Replacements in a minibinder for Immunity protein 50

The target is Immunity protein 50 from Paenibacillaceae, or possibly one domain of it: MFGNFYFGGYSEYRELKNSLTRLFQNVEIIEENNKLTVPCDGFTLSINEGGPGTMFASEDYNIELKFCCYIDIISSYSHWADDLMVFIGKLINGMDGDCLLELNDKPILMRKNSVITVDDKKLNGSVEFPFHGLGLSYQVGDII

The starting design is an 87-residue helical minibinder: NDDDEDDDELLIRLIDIKQYISWLWREVRYGVRRKLKVDVEAIIEAIRELQEEVRELLRENPNFSDILNEMLEYVERIIDEIRELFQ

Computed backbone of the complex, before any changes:
């Protein structure tokens, strides 16, 4: 299982790195070739500026995205989804731009014009996805 | 430790390969959604080059054969999904 979190928000790579360091002081961050790798218990993140995935996602949803966070999910870790929501919520709260979260290439969360929409219909589980872990206000709707 | 640094380098490289495959897969989905011409053969060739890189990593790192073989299986599944979309 994998995810992609795309986000805009104006900062150069250096400002993103500084923000991640401030937001996640107890997490190892490995930097190589303008890419940040963040190995967590439930997933590993790979964060970079640009790339064709970011461009395609921007065009698909008509939003400005600049950075990509690839999420390599360890699905056997039972709290991976809760931990991911806490991480995403902190990152979203620390920036103003639009964003898009996909799991297995399906859009499940989007911030557009300061409105967070979650799409729980694309999650084929019987257990509710822990969106409330974002710690932010959101609406439920379809992301097309 | 030098061994820890070598393990970190392998982890980073595997994630880079996975991310690049996800970008190629997204290019396929974008083309299908927009009804654009997709050069399926070129995309499959790019994925097979990454698959060969994983095979080289397996030869160099036999201690990690389980994770590297899982990755080879993942890559083959992605190729099969692309072919199904265009058949």
């Amino acid at each position: 299982m994998f995810g992609n979190f795309y986000f805009g928000g104006y900062s150069e790579y250096r400002e993103l790195k500084n923000s991640l360091t401030r937001l996640f002081q107890n997490v190892e961050i490995i930097e190589e070739n303008n890419k940040l790798t963040v190995p967590c218990d439930g997933f590993t993140l790979s964060i970079n500026e640009g790339g064709p995935g970011t461009m395609f996602a921007s065009e698909d949803y008509n939003i400005e995205l600049k950075f990509c966070c690839y999420i390599d999910i360890i699905s056997s870790y039972s709290h991976w989804a809760d931990d991911l929501m806490v991480f995403i919520g902190k990152l979203i709260n620390g920036m103003d731009g639009d964003c898009l979260l996909e799991l297995n290439d399906k859009p499940i969360l989007m911030r557009k014009n300061s409105v967070i929409t979650v799409d729980d219909k694309k999650l084929n589980g019987s257990v509710e996805f822990p969106f409330h872990g974002l710690g932010l206000s959101y609406q439920v709707g379809d992301i097309i | 430790n030098d061994d820890d640094e070598d393990d970190d380098e392998l982890l980073i490289r595997l994630i880079d390969i996975k991310q690049y495959i996800s970008w190629l897969w997204r290019e396929v989905r974008y083309g299908v959604r927009r009804k654009l011409k997709v050069d399926v053969e070129a995309i499959i060739e790019a994925i097979r080059e990454l698959q060969e890189e994983v095979r080289e990593l397996l030869r160099e790192n036999p201690n990690f054969s389980d994770i590297l073989n899982e990755m080879l299986e993942y890559v083959e599944r992605i190729i099969d999904e692309i072919r199904e979309l265009f058949q």

The site spans target strands bearing Phe2, Lys35, Thr44 and Tyr70, a helical stretch from Pro52 to Tyr61, and a loop carrying Asp105. Every structure and binding effect here comes from computer prediction, not laboratory testing. Each mutant alters the binder and is compared with the working design, the best so far.

Is I15E bad news for binding? Yes, predicted binding suffers badly. Ile15, in the binder's first helix, rests against the target's Thr44, whereas the glutamate mutant cannot be placed reliably. Burying a negative charge near the target's Asp72 is probably costly.

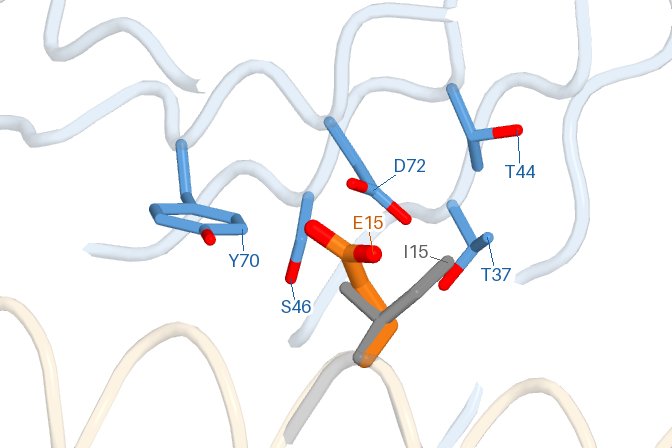
I15E, overlaid on the earlier pose near Thr44 and Asp72, with the old side chain gray, the new one orange and target residues blue. Dashes in these pictures mark polar contacts in a single prediction; the text counts only contacts that most of the models share.

Is D8N something I'd regret ordering? Not really; predicted binding is about the same. The first-helix Asp8 lies near the target's like-charged Glu28, while neutral asparagine just grazes Glu28 and Ile30. Any repulsion seems minor, and Asp8 stays.

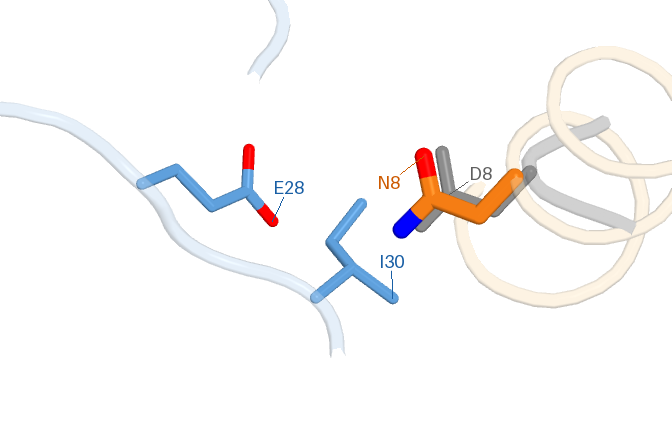
D8N beside the target's Glu28 and Ile30.

Does R33E affect how the binder binds? It doesn't appear to, in the prediction. Arg33, late in the first helix, forms a salt bridge with the target's Asp60, and glutamate finds no lasting partner. That bridge looks dispensable, though Arg33 remains.

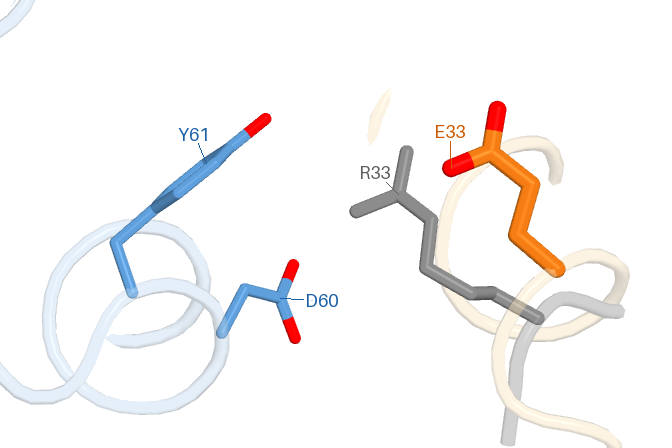
R33E with the target's Asp60 and Tyr61.

Would I15R disrupt binding? Yes, modelled binding weakens. In place of isoleucine's contact with the target's Thr44, there is no trustworthy pose. Both charges fare poorly, suggesting a need for a nonpolar side chain.

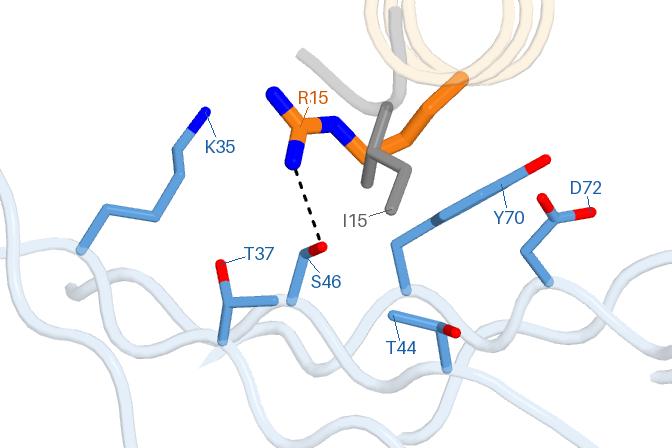
I15R among target residues including Thr44, Tyr70 and Asp72.

Is W23K bad news for binding? Yes, predicted binding suffers. Trp23, midway along the first helix, lies across the target's Asn48, Gly51, Pro52 and Gly53; with lysine, the binder's placement becomes uncertain. Glycines leave backbone exposed, which a flat ring probably covers better than a flexible, charged chain.

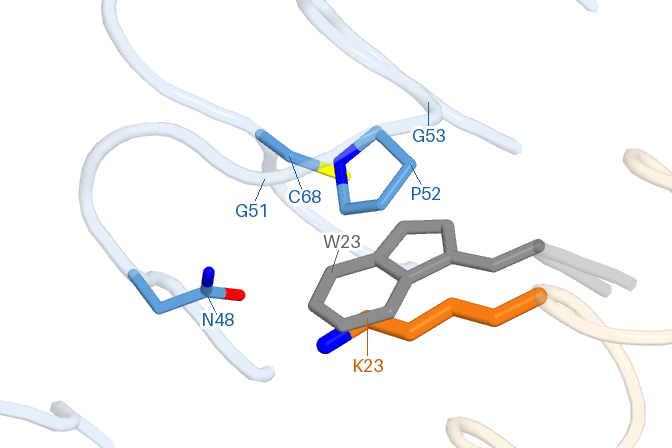
W23K near the target's Asn48, Gly51, Pro52 and Gly53.

Would I regret ordering I15A? Probably; computed binding gets worse, with no dependable pose. Alanine is nonpolar but presumably too short to reach the target's Thr44 as isoleucine does, so size seems to matter too.

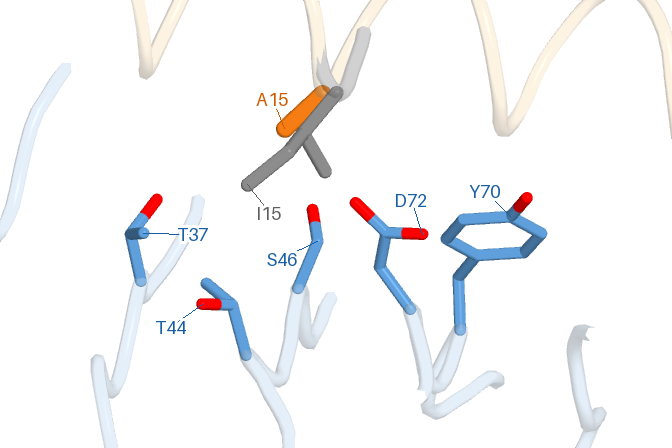
I15A, overlaid on the earlier pose near the target's Thr44 and Tyr70.

Does G31A affect binding? It seems to: predicted binding improves, and this mutant becomes the working design. Neither residue has a stable target contact, but the binder's Arg29 gains a salt bridge to the target's Glu102, and its Arg33 now presses against the target's Asp60 and hydrogen-bonds to that residue's backbone. Alanine favors helices more than glycine does, so it may steady the first helix beneath both arginines.

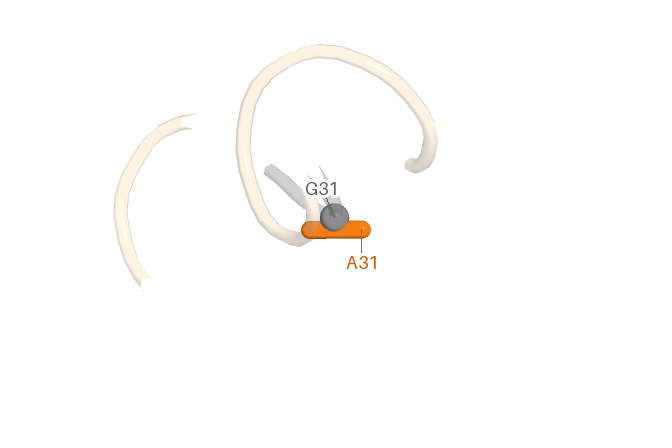
G31A, with no target residue close enough to draw.

Would W23L disrupt binding? Yes, binding is predicted to weaken. Of the target patch that tryptophan covers, from Asn48 to Gly53, leucine touches only Pro52. Taken with the lysine mutant, this suggests the broad ring matters beyond simple hydrophobicity.

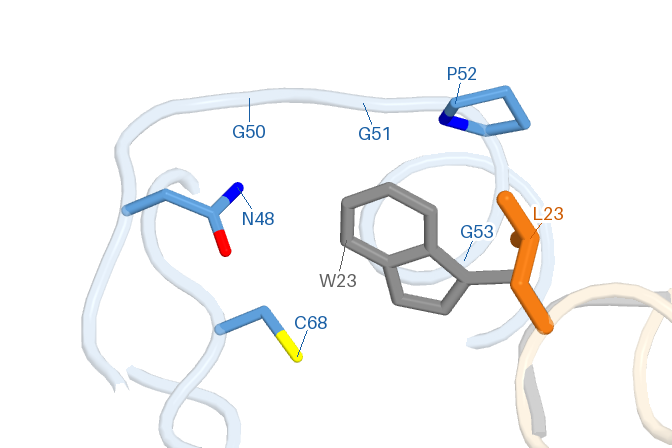
W23L near the target's Asn48, Gly51, Pro52 and Gly53.

Is D16Y bad news for binding? Yes, modelled binding drops. Asp16 in the first helix forms a salt bridge with the target's Lys35; tyrosine leans on that lysine but cannot balance its charge, a likely reason. Farther away, the binder's Arg33 loses its backbone hydrogen bond to the target's Asp60, and its Arg34 loses a salt bridge there.

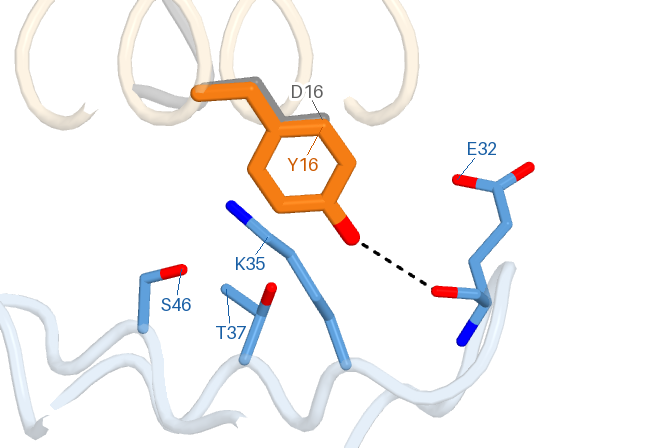
D16Y with the target's Glu32, Lys35, Thr37 and Ser46.

Is Y74P an order I'd regret? Not really; predicted binding hardly changes. Tyr74, in the third helix, only brushes the target's Phe2, and proline makes no persistent contact, so little seems lost. Proline tends to break helices, however, so this says little about a real protein's folding. Tyr74 stays.

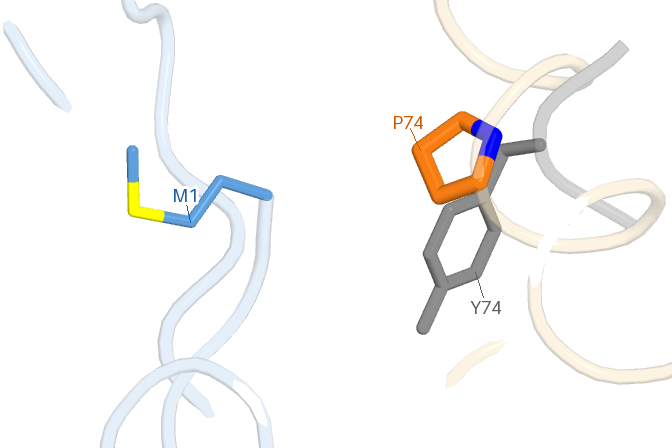
Y74P near the target's Met1, with the old binder overlaid on the new pose.

Does E27R affect binding? It seems to: predicted binding weakens sharply. Both side chains rest on the target's Phe56, so that contact does not explain it. Elsewhere, the binder's Ser22 leaves the target's Tyr70, its Arg29 loses the bridge to Glu102, and its Arg33 loses the hydrogen bond to Asp60's backbone. Another positive charge may unsettle this arginine-rich part of the first helix.

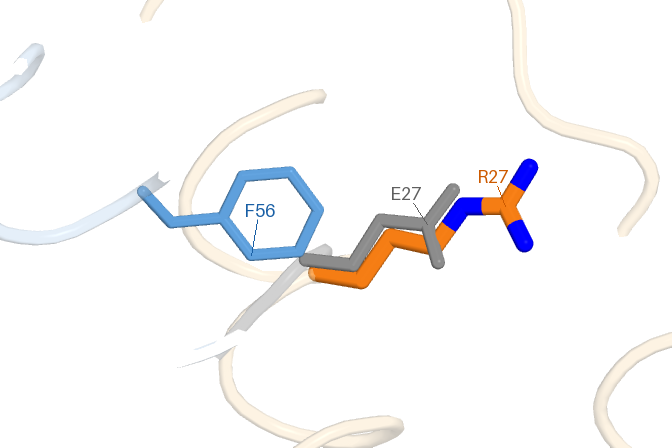
E27R against the target's Phe56.

Would R29F disrupt binding? Yes, severely in the prediction, which yields no reliable pose. Arg29 reaches from the first helix to form salt bridges with the target's Glu102 and Asp105, also lying against Asp105 and hydrogen-bonding to its backbone. Phenylalanine can supply neither the charge nor the hydrogen bond.

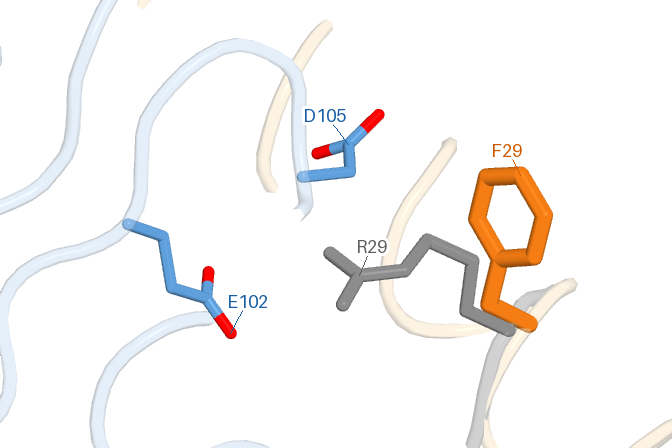
R29F with the target's Glu102 and Asp105.

Is R29M bad news for binding? Yes, computed binding suffers. Methionine is long and flexible like arginine, yet keeps no hold on the target's Glu102 or Asp105, and the binder's Arg33 loses some contact with the target's Asp60. Both replacements suggest this acidic patch wants a positive charge.

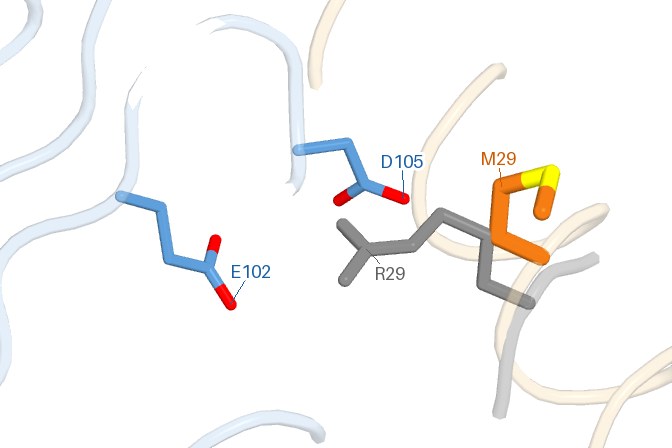
R29M with the target's Glu102 and Asp105.

Would I regret ordering Y30H? No, it improves predicted binding and joins G31A in the working design. Tyr30 in the first helix touches the target's Phe56 and Glu59, hydrogen-bonding to the latter. Histidine keeps all this and adds packing and a hydrogen bond with the target's Asp60. Its compact ring, with two nitrogens, plausibly suits the paired acids better.

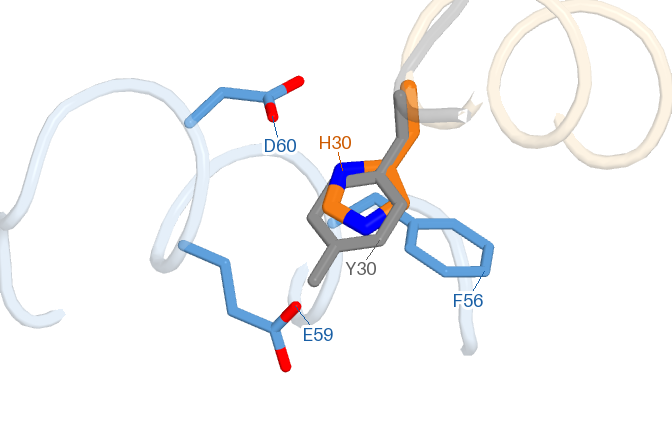
Y30H with the target's Phe56, Glu59 and Asp60.

Does I44V affect binding? It doesn't appear to, in the model. Neither isoleucine nor the smaller valine at this second-helix position keeps in touch with the target, and Ile44 is retained.

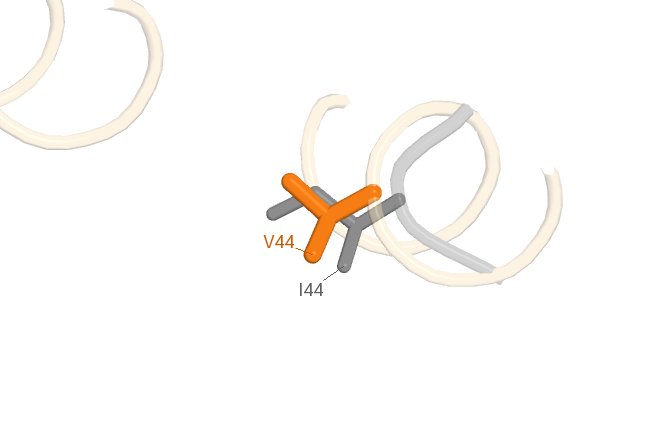
I44V, with no target residue near enough to show.

Would R34K disrupt binding? No, predicted binding looks undisturbed. Lysine preserves this first-helix residue's charge and its hydrogen bond to the backbone of the target's Glu59. The distant binder residue Ile12 slips off the target's Ile30 and Thr37 without evident cost. The working design keeps Arg34.

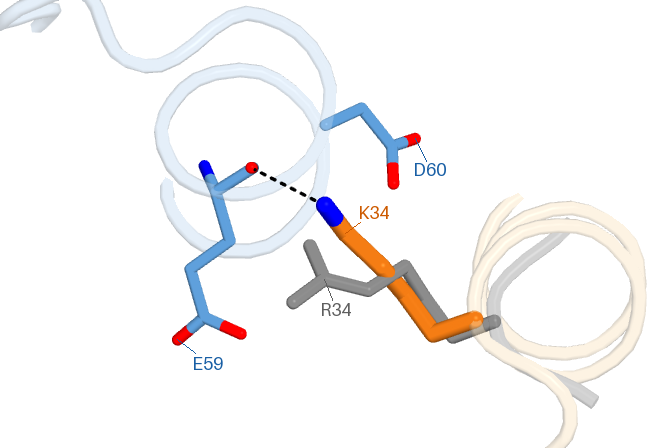
R34K beside the target's Glu59 and Asp60.

Is I12V bad news for binding? No, the prediction is neutral. Early in the first helix, valine meets the target's Ile30 and Thr37 just as isoleucine does. New contacts, from the binder's Asp8 to the target's Ile30 and from its Leu11 to the target's Pro39 and Thr44, bring no clear gain, so Ile12 stays.

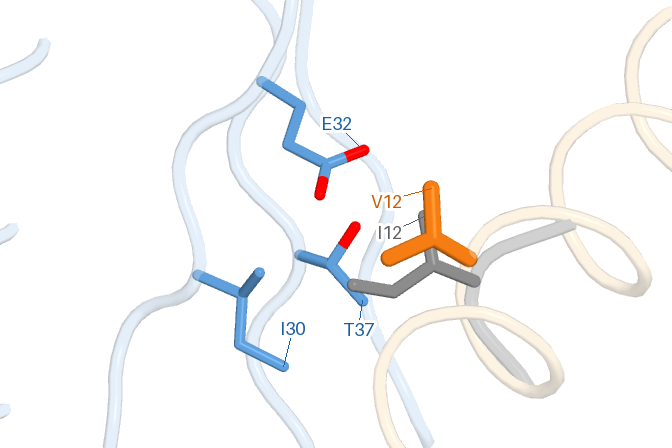
I12V with the target's Ile30, Glu32 and Thr37.

Is Y74F something I'd regret ordering? No, it improves predicted binding and is carried forward. In the current working design Tyr74 sits against the target's Phe2, as does phenylalanine. The binder's Ser22 and Trp25 now reach Phe2 too, and Trp25 gains contact with the target's Asn104 while giving up a hydrogen bond to Asp105. Removing the hydroxyl may let a nonpolar cluster close around Phe2, a gain that proline's lack of an aromatic ring would not offer.

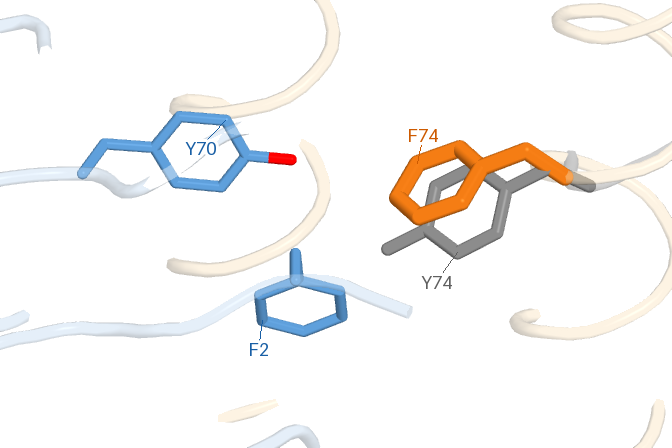
Y74F with the target's Phe2 and Tyr70.

The best design overall is Y30H+G31A+Y74F, with a confidently modelled interface and far better predicted binding than the start: NDDDEDDDELLIRLIDIKQYISWLWREVRHAVRRKLKVDVEAIIEAIRELQEEVRELLRENPNFSDILNEMLEFVERIIDEIRELFQ

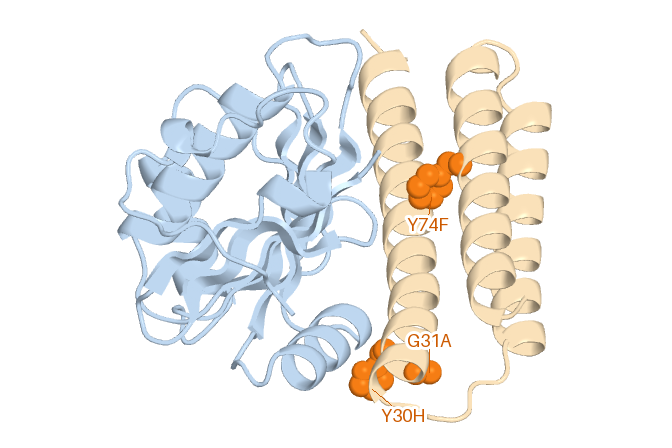
The final complex, with the target pale blue, the binder pale orange and the changed side chains as orange spheres.

What does this target want from a binder? The predictions favor one main helix that matches nonpolar patches and charges in turn. On the binder, they favor a sizeable nonpolar Ile15 against the target's Thr44, a broad Trp23 over its Gly51 to Gly53, an acidic Asp16 facing its Lys35, and a basic Arg29 at its Glu102 and Asp105. They also prefer histidine at binder position 30 for the target's Glu59 and Asp60, helix-friendly alanine at 31, and phenylalanine at 74 beside the target's Phe2. The binder's Lys18, Gln19 and Arg26 make further polar contacts, but go untested.

The predictions argue against charge or a tiny side chain at binder position 15, lysine or leucine at 23, tyrosine at 16, arginine in place of Glu27, and nonpolar replacements at 29. Positions 8, 12, 33, 34 and 44 tolerate the one replacement tried at each.